The target is a universal stress protein from Rhodobacterales, with this sequence: MYSNILVPIALDNEDDRTPQALNIAKTLAADGATITLLHVVEAVPSYAISYISSDILDATRKGIESEMARLAAENGANSVVIEGHAGRSILDYAEEQGNDLIVIASHRPGMQTLLLGSTATHVVRHALCSVHVLR

The binder is a nanobody, which starts with this sequence: QVQLQESGGGVVGPGGSLRLACAFSGRYPGFIVLAWFRQTPGEERDFVAAIAGVGDVTSYGDFVEGRFTITRDNAKNTVNLQMNFLKPEDTADYYCAAFDLRLLSFSDVYWGQGTQVTVSS

Here is the predicted structure of the unmutated complex.
Amino acid sequence: MYSNILVPIALDNEDDRTPQALNIAKTLAADGATITLLHVVEAVPSYAISYISSDILDATRKGIESEMARLAAENGANSVVIEGHAGRSILDYAEEQGNDLIVIASHRPGMQTLLLGSTATHVVRHALCSVHVLR
Amino acid sequence: QVQLQESGGGVVGPGGSLRLACAFSGRYPGFIVLAWFRQTPGEERDFVAAIAGVGDVTSYGDFVEGRFTITRDNAKNTVNLQMNFLKPEDTADYYCAAFDLRLLSFSDVYWGQGTQVTVSS
């Protein structure tokens, strides 16, 4: 049983495994455990930043935050949105917050492969806590 | 996958108007920044306008000088560029672009096929 569970989610057009990841987290949660949904917004490439104003990026970020908050509220969880490299940011957040379990999807939906996606691979290789990989 | 399809290009005289449209697809349109760029042969693409997926937040390239207006309809999955007071220097291929900011493992720019705008005297 785990006390502080992190669930990174992608909000992908083609991947709707958020319900399954949350079910796993709830199943493995100790009484009174904290479950946190995390979305990492990747940095816009430097060439695109010169075209997309900070106001547009801020508005988009707030929209993502609102959707994450809605999902978290529906599931008795907390929500967090951060910017950075996905794999590194998940690891840094988990270490900083003392998460004892990460529940992460292995690849995009609809693909039948033994290979882990780059984010999941990075998290599995470097996490200091338990990792549950959703296939 | 975001797919983009432009329309509305054509030939117009100086001072004329055109309205470009771009149909896009996506499950979370609110997280996608939509933009218009233009390009003349042999040059890099120039930024024309961008619009956030939520709210009325827009930005424009300096050369627009209030002549163009970008609007968005998420219910119809369309973005439009109303171009007024067109000048010969506005002659270019115009591209719709989408910037998807929500993915854990990548960020992508998706481009349409382009639509030609010609302003001739």

The site includes a target loop around Leu11 and Asn13 and a largely helical stretch from Tyr51 to Glu67. At the start, the binder's CDR1 touches both, CDR2 rests against target Ile56 and Ala59, CDR3 reaches both regions, and framework Phe37 and Phe47 meet target Tyr51. Numbering runs sequentially along each chain, with no antibody scheme. Nothing here is measured: every structure and every effect on binding is a prediction.

Binder Arg102, in CDR3, lies against target Leu11 and hydrogen-bonds to its backbone and to Asn13. Could R102G cost the binder some of its grip? No, the predicted grip tightens, and this variant becomes the working design. Gly102 only grazes target Ala10, Leu11, Asp12 and His39, while binder Gln1 and Tyr28 gain packing against target Glu14 and Asn13, respectively. Removing the long side chain may let the neighbouring loops settle more comfortably.

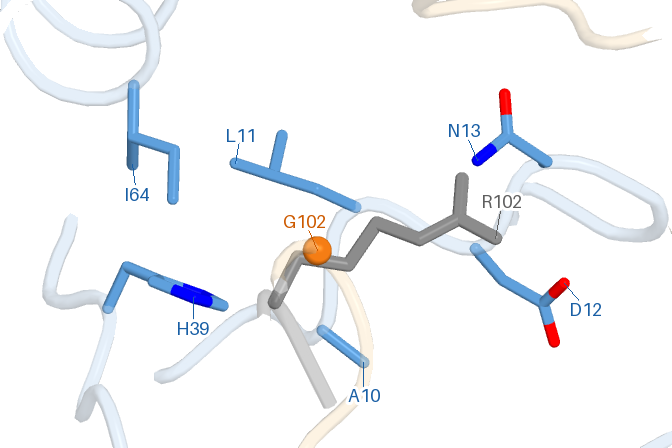
R102G is shown with the old side chain in gray, the new residue in orange, and target Ala10, Leu11, Asp12, Asn13, His39 and Ile64 in blue. The close-ups each come from a single predicted structure, whose polar contacts are dashed; only those that persist from model to model count as bonds in the text.

Binder Pro29, in CDR1, makes no lasting contact with the target. Does P29S tend to improve or spoil binding? It is predicted to improve it, and the mutation joins the working design. The binder shifts, Ser29 meets target Leu11, binder Gly26 gains a backbone hydrogen bond to target Asn13, and binder Arg27 forms a salt bridge with target Asp12. A few other contacts go, including Gln1's packing. Releasing proline's backbone constraint probably lets CDR1 fit the target loop better.

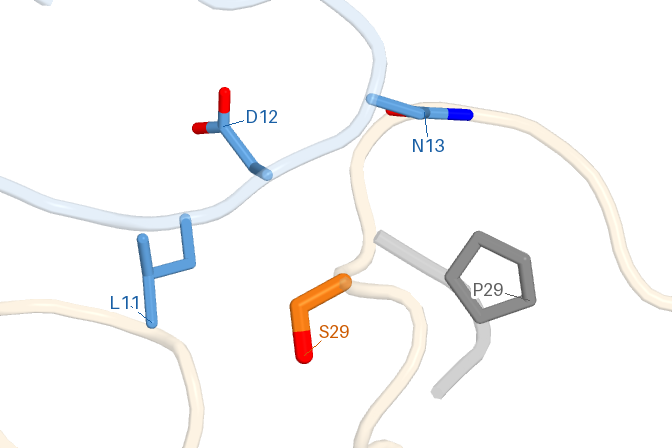
P29S is shown near target Leu11, Asp12 and Asn13, with the old binder laid onto the new pose.

Binder Tyr28 holds target Asn13 through packing and backbone hydrogen bonds. In what direction, if any, would Y28G move binding? Sharply downward, by prediction, so the tyrosine stays. Gly28 keeps a backbone hydrogen bond to Asn13 but loses the packing, and the binder's Gly26 hydrogen bond and Arg27 salt bridge disappear too. The ring may help hold this whole stretch of CDR1 in place.

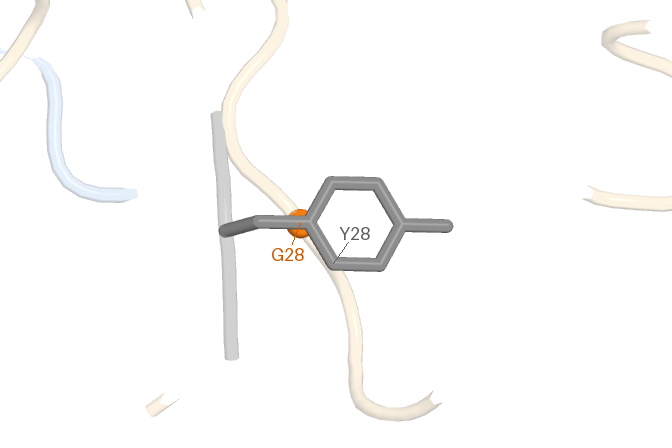
Y28G is shown with the old binder laid onto the new pose and no target residue near enough to draw.

Binder Gly26 makes a backbone hydrogen bond to target Asn13. What consequence does G26A have for binding? Computed binding weakens, and the variant is set aside. The pose changes and Ala26 only brushes Asn13. Other binder residues pick up contacts with that asparagine, but Arg27 loses its salt bridge to target Asp12. Even a methyl group seems to disturb a loop shape that glycine allows.

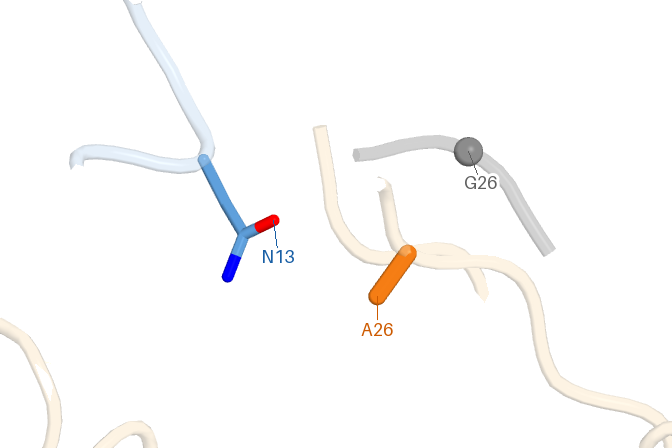
G26A is shown beside target Asn13, with the old binder superimposed on the new pose.

Y28N puts a small amide in place of the binder tyrosine that rests against target Asn13. Is this variant an improvement? No, it is a large predicted regression and is not kept. Asn28 hardly reaches Asn13, and in CDR3, binder Phe99 and Leu101 lose their packing against target Val44 and Val41, respectively. A polar group apparently cannot stand in for the aromatic ring.

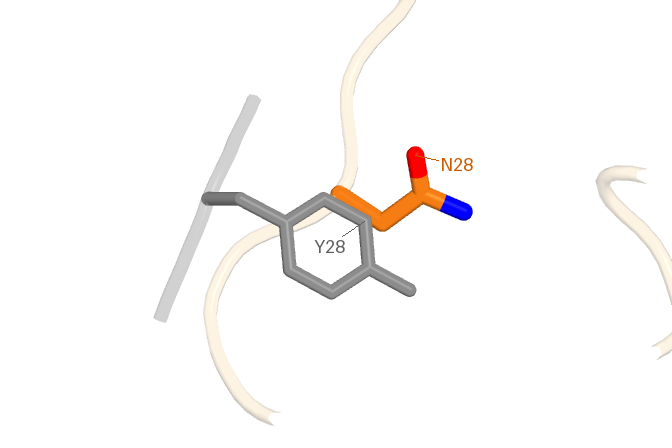
Y28N is shown with the old binder superimposed on the new pose and no target residue within drawing range.

Binder Val57, in CDR2, sits against target Asp55, Ile56 and Ala59. Is V57P bad news for binding? Neither good nor bad, according to the prediction, and the working design keeps valine. Pro57 touches the same residues, while binder Ser59 gains a hydrogen bond to the backbone of target Tyr51. This patch of helix seems content with either compact, nonpolar side chain.

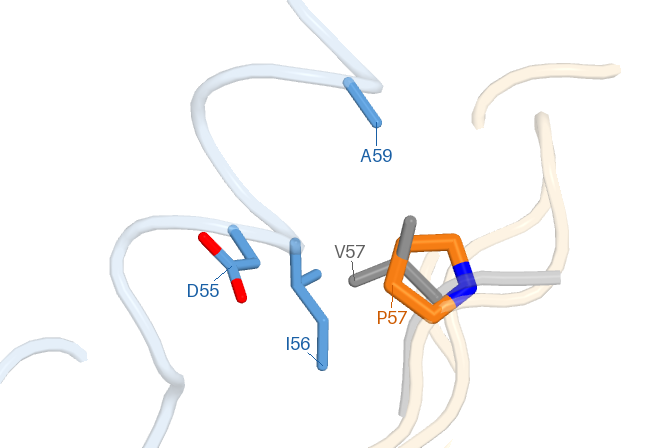
V57P is shown against target Asp55, Ile56 and Ala59.

Y28S keeps a hydroxyl but removes the ring from binder Tyr28, the partner of target Asn13. Could this loosen the binder's grip? Yes, the modelled grip loosens greatly, and Tyr28 remains. Ser28 preserves the backbone-to-backbone hydrogen bond with Asn13, but the packing goes, as does binder Gly26's hydrogen bond. Since glycine, asparagine and serine all fare badly, tyrosine's bulk probably supplies something that backbone bonding alone cannot.

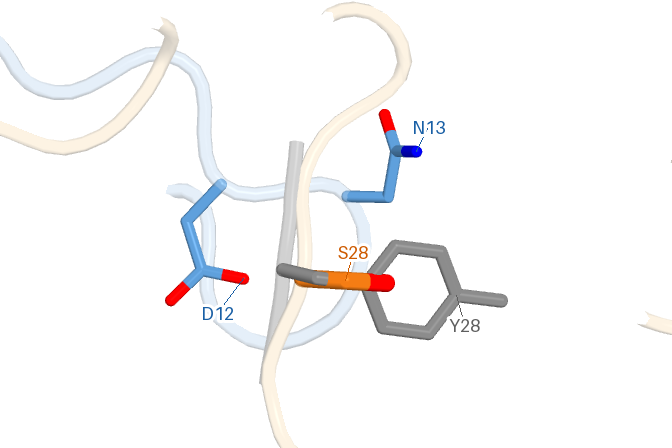
Y28S is shown beside target Asp12 and Asn13.

Binder Asp108, in CDR3, hydrogen-bonds to target Tyr47. Would you expect D108V to improve or spoil binding? It spoils it in the prediction, so aspartate stays. Val108 finds no stable partner, and binder Arg27 comes close to the like-charged Arg108 of the target. Valine's side chain cannot accept a hydrogen bond, which is a likely cause, and charge repulsion may add to the cost.

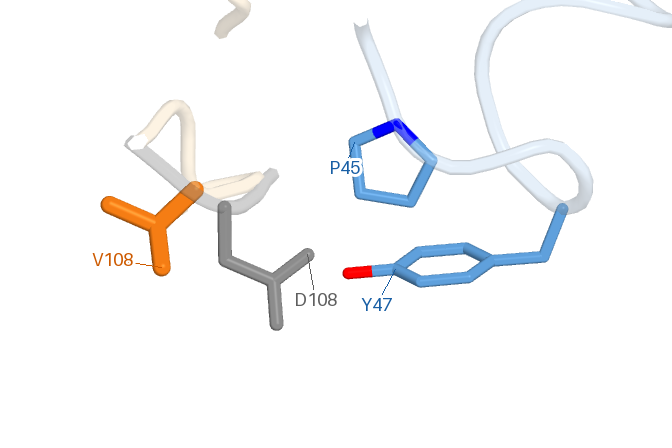
D108V is shown near target Pro45 and Tyr47.

Binder Phe31 nestles between target Leu11 and the helix residues Gly63, Ile64 and Glu67. Which way, if any, would F31W move binding? Downward, as computed, and phenylalanine is retained. Trp31 keeps these contacts and adds target Thr60, but binder Leu101 comes away from target Val41. The larger ring may crowd the neighbouring CDR3, so touching more of the target need not mean fitting it better.

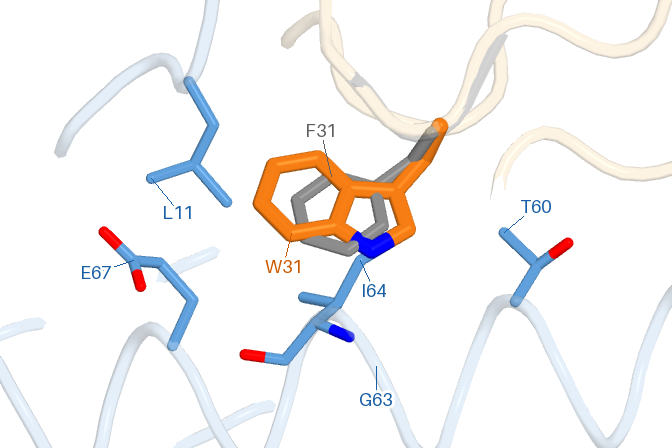
F31W is shown among target Leu11, Thr60, Gly63, Ile64 and Glu67.

D108N removes the charge but keeps the approximate shape of binder Asp108, which bonds to target Tyr47. What does this do to binding? Predicted binding becomes weaker, and the working design is unchanged. Asn108 holds no lasting contact with the target, although an amide can form hydrogen bonds. Taken with the valine variant, this suggests that the charged carboxylate is the better partner for the tyrosine.

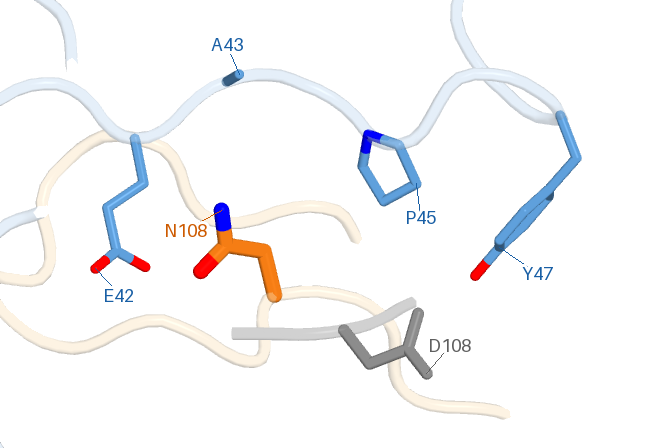
D108N is shown near target Glu42, Ala43, Pro45 and Tyr47.

Binder Leu103 leans against target Asp12. Does L103K, which places a positive charge near that acid, improve binding? No, the computed result is a step back, and leucine stays. Lys103 forms no salt bridge and only skims target His39 and Val40, while binder Leu101 loses its backbone hydrogen bond to target His39 and its packing against Val41. Leucine may help seat CDR3 in a way that flexible, charged lysine does not.

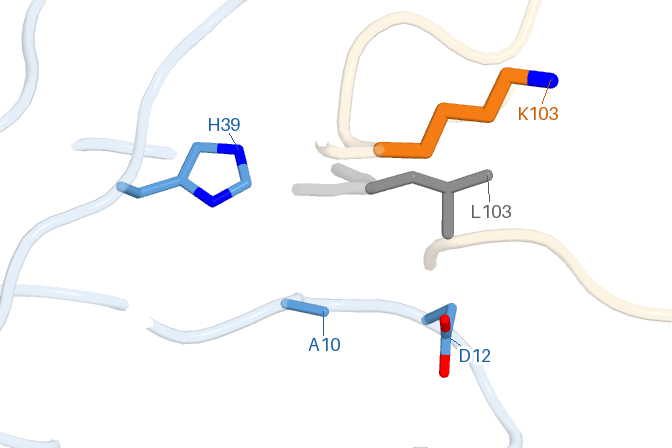
L103K is shown near target Ala10, Asp12 and His39.

Binder Phe106 meets target Glu42 through packing and a backbone hydrogen bond. Is F106L bad news for the binder? No, nor is it good news: predicted binding is about the same, and the mutation is not adopted. Leu106 keeps the hydrogen bond without the packing, and binder Val109 gains contact with target Pro45. The aromatic ring appears dispensable here.

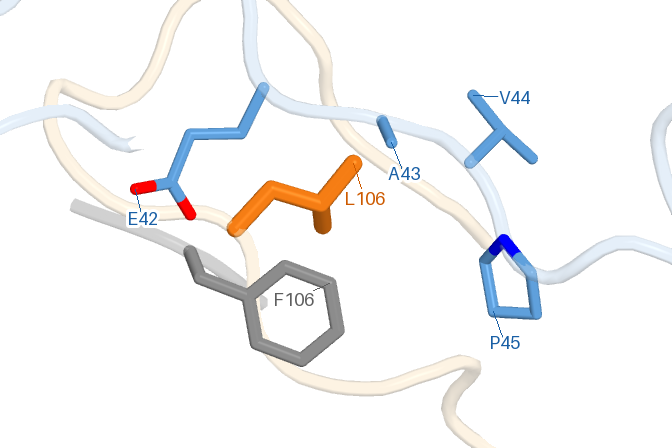
F106L is shown beside target Glu42, Ala43, Val44 and Pro45.

Binder Ala52, in CDR2, presses against target Ile56. Could A52S cost the binder some grip? Yes, the predicted grip loosens, so alanine remains. Ser52 makes only glancing contact with target Ile56, Ala59 and Thr60, and binder Val109 parts from target Tyr47. A hydroxyl is costly to strip of water, and the nonpolar isoleucine probably offers little in return.

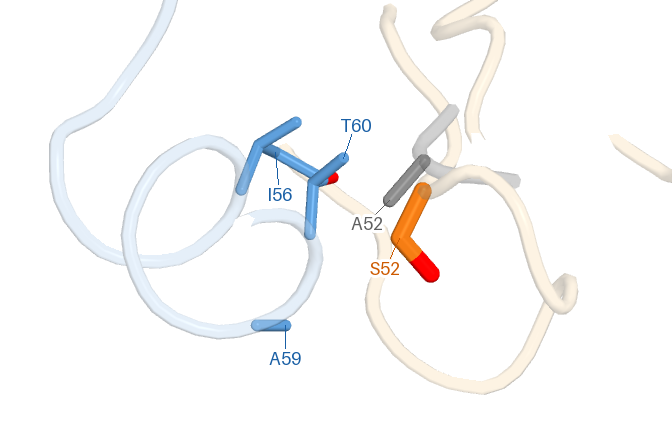
A52S is shown facing target Ile56, Ala59 and Thr60.

G26S adds a small polar side chain to binder Gly26, which has a backbone hydrogen bond to target Asn13. Does it tend to help or harm binding? It is predicted to harm it, and glycine is kept. The binder shifts, Ser26 has no lasting contact, and the salt bridge from binder Arg27 to target Asp12 breaks, just as with alanine. This position likely needs glycine's small size or backbone freedom.

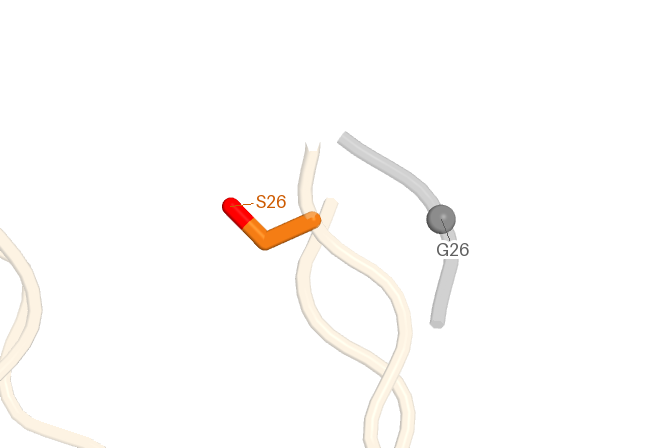
G26S is shown with the old binder laid onto the new pose and no target residue close enough to appear.

Binder Gly30 only grazes target Leu11. In what direction, if any, would G30W shift binding? Downward in the model, so the variant is dropped. Trp30 gains packing against target Asn13 and Glu67, but binder Gly26 loses its bond to Asn13, and binder Leu101 loses its hold on target His39 and Val41. The bulky ring seems to win its contacts by displacing more useful ones.

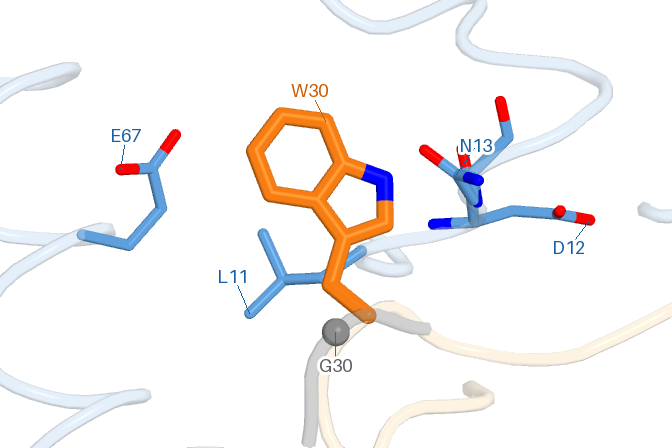
G30W is shown among target Leu11, Asp12, Asn13 and Glu67.

F106R brings a positive charge to binder position 106, where phenylalanine lies against target Glu42 and makes a backbone hydrogen bond to it. What consequence does this have for binding? Predicted binding becomes stronger, and the mutation enters the working design. Arg106 scarcely touches Glu42 and forms no salt bridge, so its own contacts do not explain the gain. Binder Leu104, however, gains packing against target Val40 and a backbone hydrogen bond to target Thr119, which suggests that CDR3 settles into a better position.

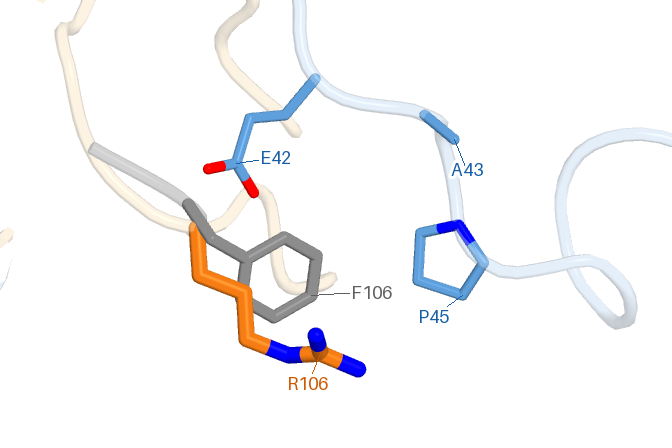
F106R is shown near target Glu42, Ala43 and Pro45.

The best design overall carries P29S, R102G and F106R. It is predicted to bind far better than the starting design, although its modelled interface is only moderately certain. Its sequence is: QVQLQESGGGVVGPGGSLRLACAFSGRYSGFIVLAWFRQTPGEERDFVAAIAGVGDVTSYGDFVEGRFTITRDNAKNTVNLQMNFLKPEDTADYYCAAFDLGLLSRSDVYWGQGTQVTVSS

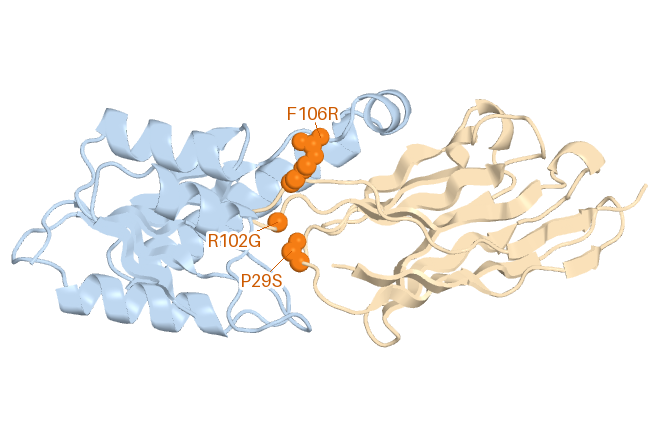
The whole final complex is shown with the target in pale blue, the binder in pale orange, and the side chains that differ from the start as orange spheres.

The predictions favor a binder whose CDR1 follows the target loop from Leu11 to Asn13. On the binder, that means glycine at 26, Arg27 paired with target Asp12, serine rather than proline at 29, and above all Tyr28, whose replacement brings the largest losses. Phe31 spans the target's loop and helix, and tryptophan is best avoided both there and at 30.

Along the target's helical stretch, the predictions favor nonpolar side chains. Binder Val33, Ala52 and Val57 gather around target Ile56, with proline tolerated at 57 and serine disfavored at 52. Binder Phe37 and Phe47 cover target Tyr51, and binder Phe99 meets target Val44, Ile52 and Leu57, though no variant tests these rings.

In CDR3, the favored pattern is glycine at 102, which in the final model bonds backbone to backbone with target Leu11, amid leucines at 101, 103 and 104. Lysine at 103 is disfavored, arginine does better than phenylalanine or leucine at 106, and aspartate beats valine or asparagine at 108, although its bond to target Tyr47 is not among the final contacts. Across the site, the predictions favor keeping the loops well seated over adding bulk, and a charge placed beside its opposite cannot be counted on to form a salt bridge.